Side-chain changes in a minibinder for a RelE/ParE family toxin

The target is a toxin-antitoxin system toxin of the RelE/ParE family, from Rhizobiaceae.

Target sequence: MKYTVRLSVAAQRDIDALVDYLVVHAGEPVAQAYIDRLQTFLKGFQSFPKRGTVRSEIRDGLRIVGFERSLSIAFTVKGETVYILRVMSGGQELRLYDE

Starting binder sequence: SKARIVSIEESARYEEPNENGSIGAYAVYAIYEDEDDEDEDGDEPGLAAIIRIYEIDGKLYYEIIPFSFQWDIEDLVEEEKEFIESKGFEPLEN

In silico complex, binder last:
């Protein structure tokens, strides 16, 4: 079975900010390689959507999975669609309580 | 968990210092090994830190910017310092 993967506007903004940060601090080749690996990881939700840890205490149905121990990806699975809600660096998981 | 640096690679180099005096950067790649935890996608190295390098008034400086939020990143910092200081860079003062 293949799931549809959708990024929220907030998740897209999170990724755009990450790209800008990496270009400034590490340079374009490292930024591009990192984003390519992240995109491949997000595509994996098509086949393996129910990953990570369930965090129902934050929001019903919420799941969080790590990427390279540098990002936390917040998402939900509804029917045959995975909704990527946020892509957060560091301990920014507290920002989920504002939504 | 235990972290181990697998490579430190030049990721940027400029012929002239940029607006902030930066002349380049090194990307630090590490593997984070949890004992008996082999379910993660990554035996692959991840980006753990960036070492930015500077030339200011003819002198060479560095700073280390952690990218991973693991609690034991300080264990990697000493190895990162040894690497970059062996190339003649001094810590950038606050």
């Amino acid at each position: 079975m293949k799931y549809t993967v959708r990024l929220s506007v907030a998740a897209q903004r999170d990724i755009d900010a990450l790209v800008d940060y990496l270009v400034v601090h590490a340079g374009e080749p490292v930024a591009q390689a990192y984003i390519d690996r992240l995109q491949t990881f997000l595509k994996g939700f098509q086949s393996f959507p129910k990953r990570g840890t369930v965090r129902s205490e934050i929001r019903d149905g919420l799941r969080i999975v790590g990427f390279e121990r540098s990002l936390s990806i917040a998402f939900t699975v509804k029917g045959e669609t995975v909704y990527i809600l946020r892509v957060m660096s560091g301990g920014q998981e507290l920002r989920l309580y504002d939504e | 968990s235990k972290a181990r640096i697998v490579s430190i690679e030049e990721s940027a180099r400029y012929e002239e210092p940029n607006e902030n005096g930066s002349i380049g950067a090194y990307a630090v790649y590490a593997i984070y090994e949890d004992e008996d935890d082999e379910d993660e996608d990554g035996d692959e190295p991840g980006l753990a830190a960036i070492i930015r390098i500077y030339e200011i008034d003819g002198k060479l400086y560095y700073e280390i910017i952690p990218f991973s939020f693991q609690w034991d990143i300080e264990d990697l910092v000493e190895e990162e310092k040894e690497f970059i200081e062996s190339k003649g860079f001094e810590p950038l003062e606050n």

The structures and binding effects described here, however plausible, are computed predictions rather than measurements.

Is binding impaired by S1N? Prediction: No, it's preserved. Binder Ser1 sits at the start of the chain and makes no lasting contact with the target, and neither does Asn1. Binder Ala27 picks up a contact with target Val30, with no evident benefit. The starting design remains the parent sequence, the best so far and the basis for the next candidate.

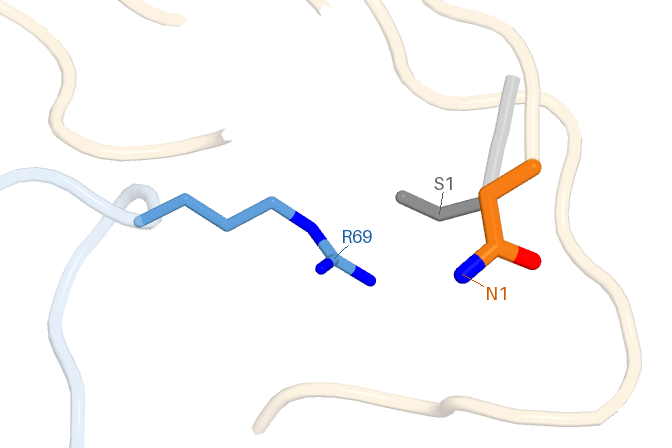
S1N near target Arg69, with the old side chain in gray, the new one in orange and the target residue in blue. In every panel, a dashed line is a polar contact in that particular model; a bond that most other predictions lack is treated as absent in the text.

Is the S11E candidate better, worse or the same as the parent sequence at binding the target? Prediction: Far worse. Binder Ser11, on the first strand, hydrogen-bonds to the backbone of target Ala26 and rests against target Val30. With glutamate there, no reliable bound structure emerges. The longer, charged side chain probably cannot fit so close to the target backbone. Ser11 stays.

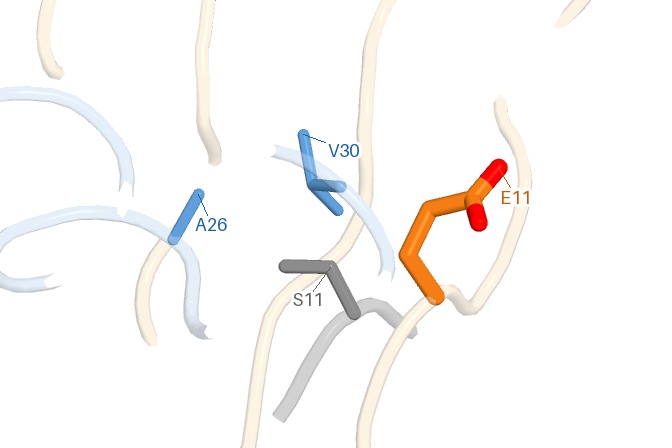
S11E, shown with target Ala26 and Val30.

Does S11L/G46Y raise binding? Prediction: It doesn't; it lowers it sharply. Leucine removes the hydroxyl of binder Ser11, while tyrosine adds a large ring on the third strand, where binder Gly46 only grazes target Glu68. The candidate cannot be placed on the target with confidence. Crowding at either site could be responsible, and neither change is kept.

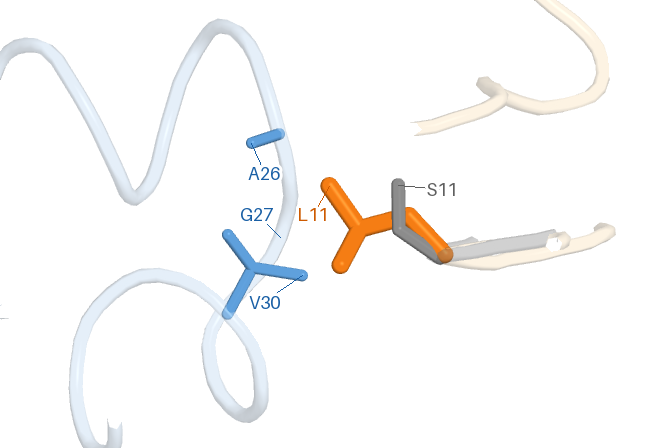
S11L laid onto the parent's pose, with target Ala26, Gly27 and Val30.

If you ordered the Y32Q candidate, would it bind better or worse than the parent sequence? Prediction: Neither, it's about the same. Binder Tyr32, on the second strand, lies against target Arg69, and glutamine does likewise. The contact apparently does not need an aromatic ring. With nothing gained, the parent sequence keeps Tyr32.

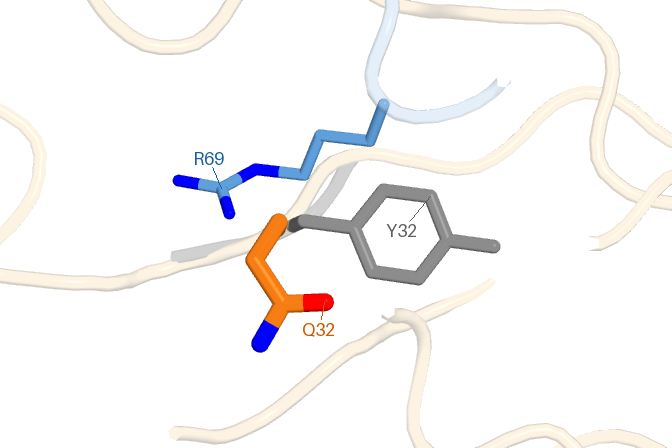
Y32Q beside target Arg69.

Does S11W/E40D strengthen binding to the target? Prediction: No, binding gets much weaker. Binder Glu40 is a loop residue with no stable target contact in this parent, whereas Ser11 sits right against target Ala26 and Val30. No convincing complex forms. The bulky tryptophan is the likelier cause, although the paired changes leave that unproven. Both are dropped.

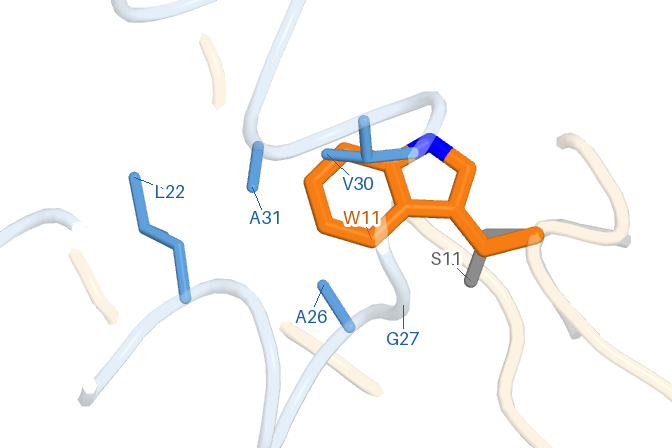
S11W laid onto the parent's pose, with target Leu22, Ala26, Gly27, Val30 and Ala31.

How does affinity change with R52N? Prediction: Affinity rises. Binder Arg52, on the third strand, hydrogen-bonds to target His25. Asn52 bonds to that histidine's backbone and also packs against the residue, so a short, neutral amide may fit here more snugly than a long, flexible cation. Binder Ala27 also meets target Val30, but that contact brought no gain with S1N. R52N joins the parent sequence.

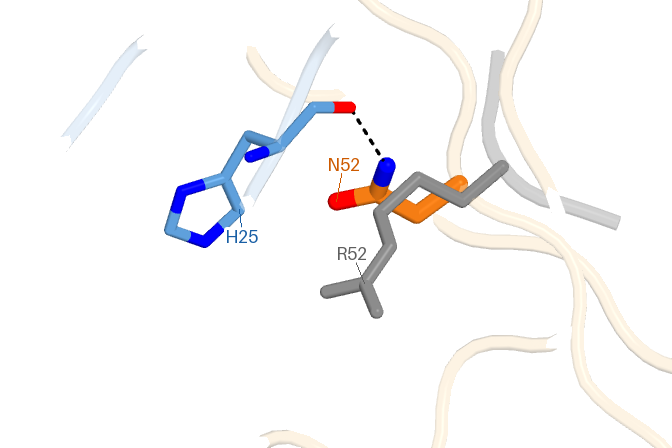
R52N beside target His25.

Is binding impaired by I50Y? Prediction: Yes, severely. Binder Ile50, on the third strand, presses a compact hydrophobic side chain against His25 and Ala26 on a target helix. With tyrosine, the binder finds no dependable position on the target, plausibly because the ring is too large for the gap between strand and helix. Ile50 is retained.

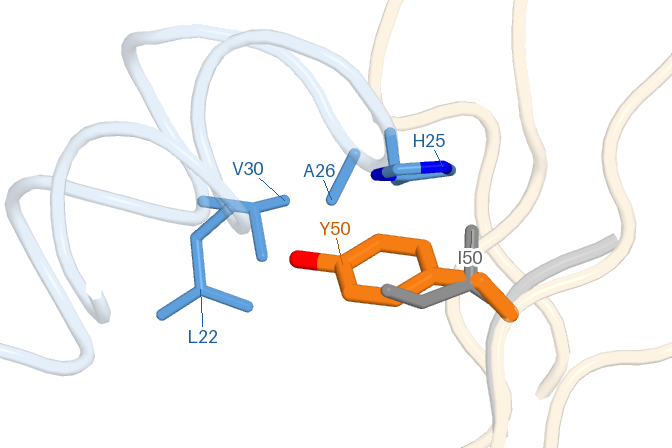
I50Y laid onto the parent's pose, with target Leu22, His25, Ala26 and Val30.

Is G46A/I65P better, worse or the same as the parent sequence for binding? Prediction: Better. Binder Ala46 packs against target Glu68, which glycine only brushed. In a binder loop, Pro65 keeps the contact that isoleucine made with target His25, and the backbone of neighboring Pro66 gains a hydrogen bond to target Tyr21. Binder Ser1 also bonds to target Arg69, while binder Phe67 gives up contact with target Leu18 and Tyr21.

The added methyl group may fill a small gap, and proline may stiffen the loop in a useful shape, but neither change can be credited alone. Both are carried forward.

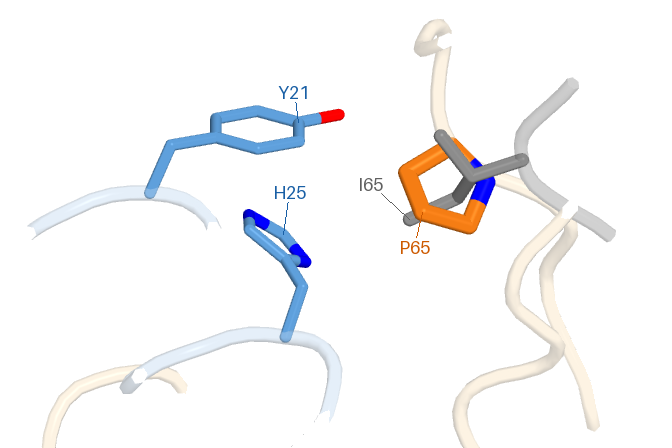
I65P, shown with target Tyr21 and His25.

Does E19S/I50K raise binding? Prediction: It doesn't; it lowers it greatly. In the parent, binder loop residue Glu19 touches target Val24, and binder Ile50 covers target His25 and Ala26. The candidate yields no trustworthy bound arrangement. Burying lysine's charge would be costly, and I50Y already suggests a selective site, though Ser19 may contribute. The parent sequence is unchanged.

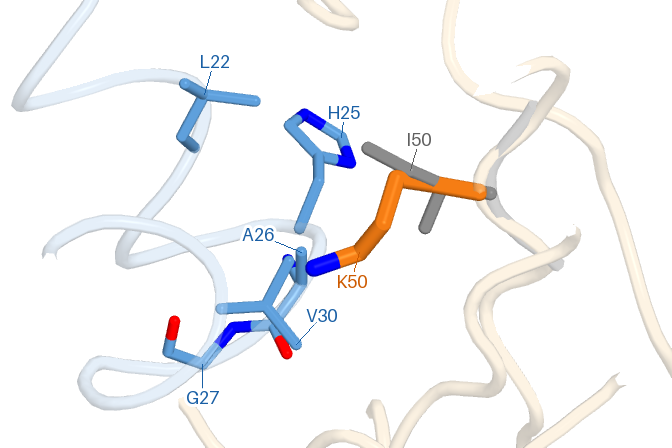
I50K laid onto the parent's pose, with target Leu22, His25, Ala26, Gly27 and Val30.

Would the E19R/F69L candidate bind better or worse than the parent sequence? Prediction: Neither, it's about the same. Binder Arg19 trades glutamate's contact with target Val24 for a salt bridge to target Asp20. In another binder loop, Phe69 touches target Arg69, Ser70, Leu71 and Gly90, whereas Leu69 lies on target Gly90 and Gly91. The changes may each be neutral or may cancel out, and neither is adopted.

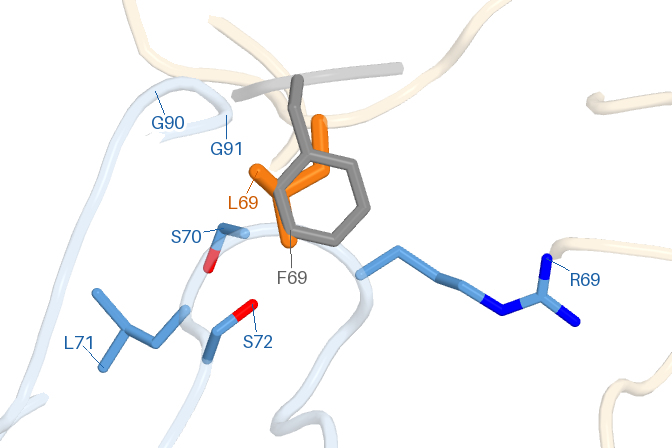
F69L, shown with target Arg69 through Ser72, Gly90 and Gly91.

Does F69Y strengthen binding to the target? Prediction: Yes, it strengthens binding greatly. Binder Tyr69 leaves phenylalanine's contacts with target Arg69, Ser70 and Leu71 and settles on target Gly90 and Gly91, whose lack of side chains can let a ring approach closely. Nearby, binder Trp71 gains a hydrogen bond to the backbone of target Glu68 and packs against target Arg69, which loses its bond to binder Ser1.

Leucine reached the same glycines without a net gain, so the benefit may come from tyrosine's polar-tipped ring, the newly engaged Trp71, or both. F69Y enters the parent sequence.

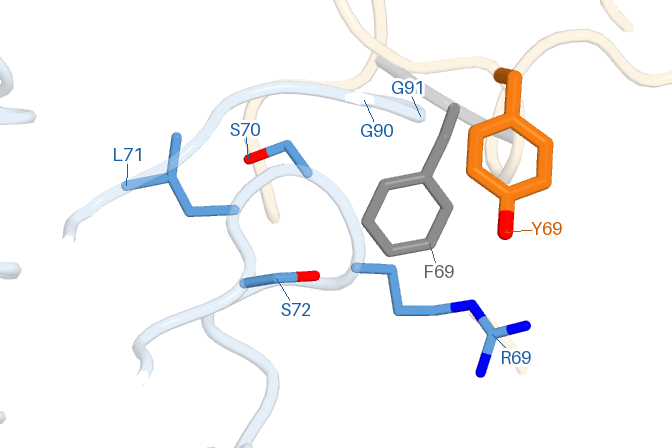
F69Y, shown with target Arg69 through Ser72, Gly90 and Gly91.

What happens to affinity with W71P? Prediction: Affinity falls. Proline at this binder loop position makes no lasting target contact, giving up both tryptophan's hydrogen bond to the target Glu68 backbone and its packing against target Arg69. Binder Ser1 regains its bond to that arginine, which evidently does not compensate. This supports a real role for Trp71, which stays.

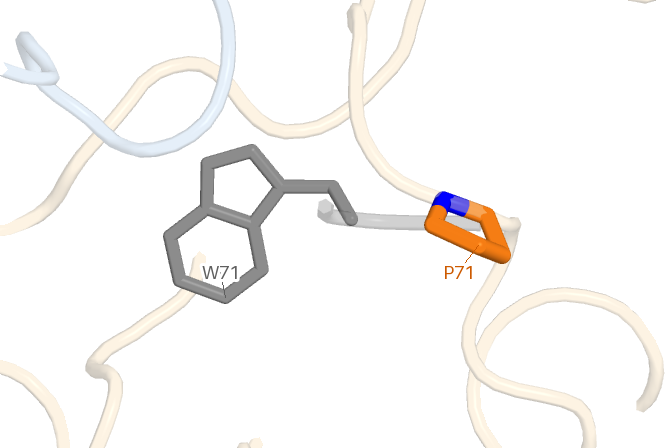
W71P, with the parent binder laid onto the new pose and no target residue near enough to draw.

Is binding impaired by A12L? Prediction: Yes, badly. Binder Ala12, on the first strand, only skims target Ala26 and Gly27, and leucine packs against both. However, binder Ser11 loses contact with target Val30, binder Asn18 loses its hydrogen bond to the target Val24 backbone, and binder Ala25 parts from target Ala26. Leucine seems to act as a wedge that lifts its neighbors away. Ala12 is kept.

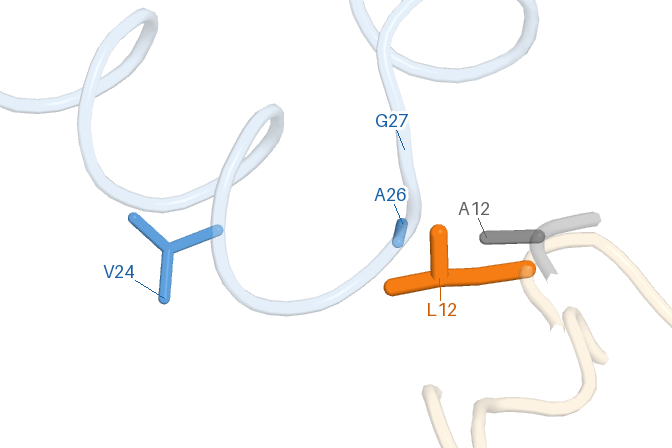
A12L, shown with target Val24, Ala26 and Gly27.

Is Q70D better, worse or the same as the parent sequence for binding? Prediction: Worse. Binder loop residue Gln70 leans on target Arg69. Asp70 forms a salt bridge with that arginine, as does binder Asp34, and binder Tyr69 now touches it too. Binder Phe67 adds a backbone hydrogen bond with target Gly90.

In exchange, binder Ser68 loses its bond to the target Arg69 backbone, and binder Trp71 loses its hold on target Glu68 and Arg69. The new charge pairs appear to be worth less than the contacts they displace, so Gln70 remains.

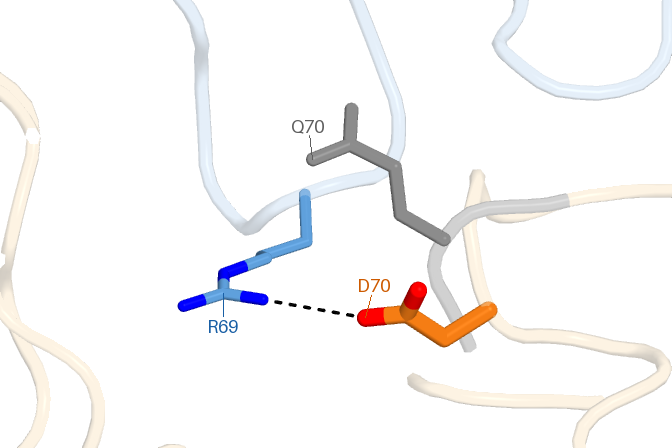
Q70D beside target Arg69.

Does N52D raise binding? Prediction: It doesn't; it lowers it steeply. In this parent, binder Asn52 packs against target His25 and hydrogen-bonds to both its backbone and its side chain. Aspartate hardly reaches it. Binder Pro65 also loses target His25, binder Pro66 its bond to target Tyr21, and binder Ala25 its contact with target Ala26, although binder Phe67 regains target Tyr21.

Aspartate is nearly the same shape as asparagine, but it is negatively charged and, unlike asparagine or arginine, has no side-chain hydrogen-bond donor. Either difference could explain the drop. Asn52 stays.

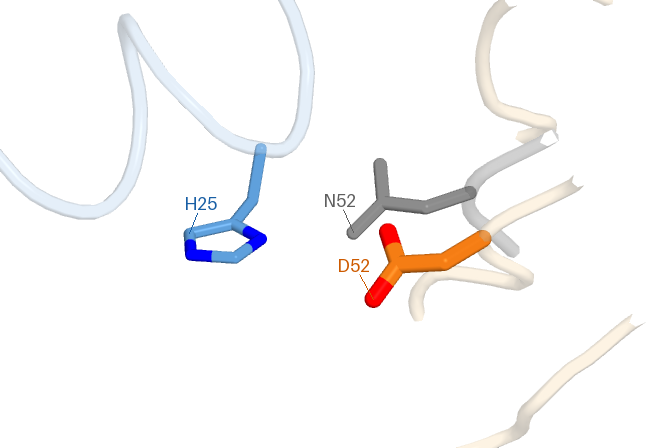
N52D beside target His25.

If you ordered E40Y/L47A, would it bind better or worse than the parent sequence? Prediction: Much worse; binding drops. In the current parent, binder Glu40 forms a salt bridge with target Arg51 and touches target Val65. Binder Leu47, on the third strand, nestles against target Val30 and Tyr34, and its backbone bonds to target Glu68. The candidate has no well-defined placement on the target. Losing the charge, the hydrophobic bulk or both could be the cause, and neither change is kept.

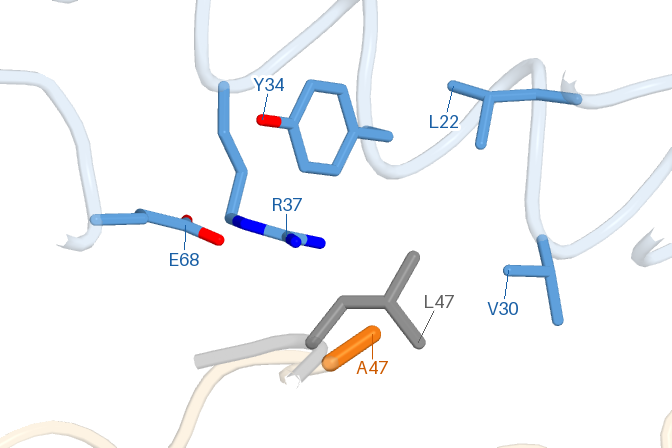
L47A laid onto the parent's pose, with target Leu22, Val30, Tyr34, Arg37 and Glu68.

Does L47Y strengthen binding to the target? Prediction: No, binding gets far weaker. Once tyrosine replaces binder Leu47, the complex can no longer be modelled with confidence. The space beside target Val30 and Tyr34 seems to suit a medium aliphatic side chain better than a long, rigid ring with a polar tip. Leu47 is retained.

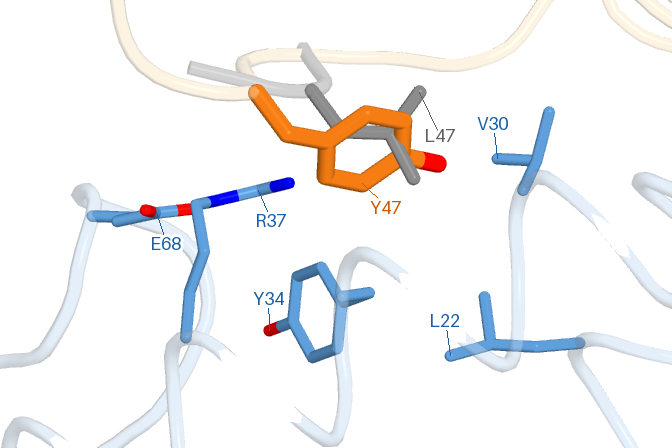
L47Y, shown with target Leu22, Val30, Tyr34, Arg37 and Glu68.

How does affinity respond to S11A/Y14R? Prediction: Affinity falls a long way. Binder Ala11 lacks serine's hydrogen bond and only grazes target Ala26 and Val30. On the same strand, Arg14 bonds to the backbone of target Val24, where Tyr14 merely brushed target Val23, Val24 and Gly27. Binder Ala25 leaves target Ala26, while target His25 loses its backbone bond to binder Asn52 and its contact with binder Pro65. The missing hydroxyl is a reasonable suspect, but Arg14 may also shift the fit. Both changes are discarded.

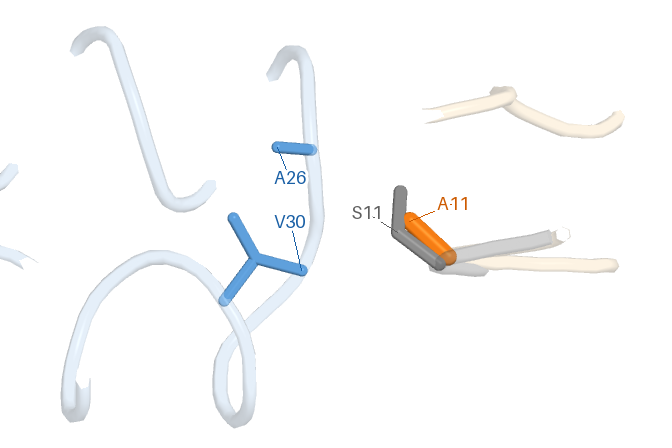
S11A, shown with target Ala26 and Val30.

The best design overall carries G46A/R52N/I65P/F69Y. It is predicted to bind far better than the starting design, and its interface is modelled with confidence.

Final binder sequence: SKARIVSIEESARYEEPNENGSIGAYAVYAIYEDEDDEDEDGDEPALAAIINIYEIDGKLYYEIPPFSYQWDIEDLVEEEKEFIESKGFEPLEN

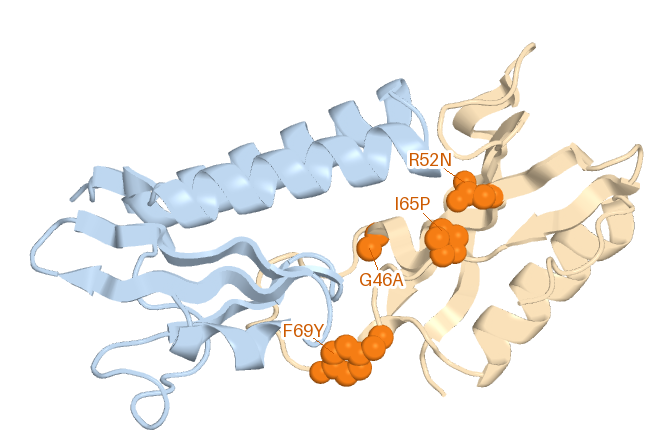
The whole final complex, with the target in pale blue, the binder in pale orange and the G46A/R52N/I65P/F69Y side chains as orange spheres.

The predictions favor a close fit against the target's helical surface from Tyr21 to Tyr34. On the binder, that means a small hydrogen-bonding serine at position 11, a small residue at 12, medium aliphatic side chains at 47 and 50, and a neutral amide at 52 to engage target His25. Binder Phe67 adds hydrophobic contact here, though it was never varied. Binder Ala46 and Pro65 are favored as a pair.

Along the target's loops, the predictions favor binder Tyr69 against target Gly90 and Gly91, and binder Trp71 against target Glu68 and Arg69, with neutral Gln70 between them. Binder positions 1 and 32 look more forgiving. The things to avoid are extra bulk at binder positions 11, 12, 47 and 50, negative charge at 11, 52 and 70, and any new contact that comes at the cost of the packing and backbone hydrogen bonds around it.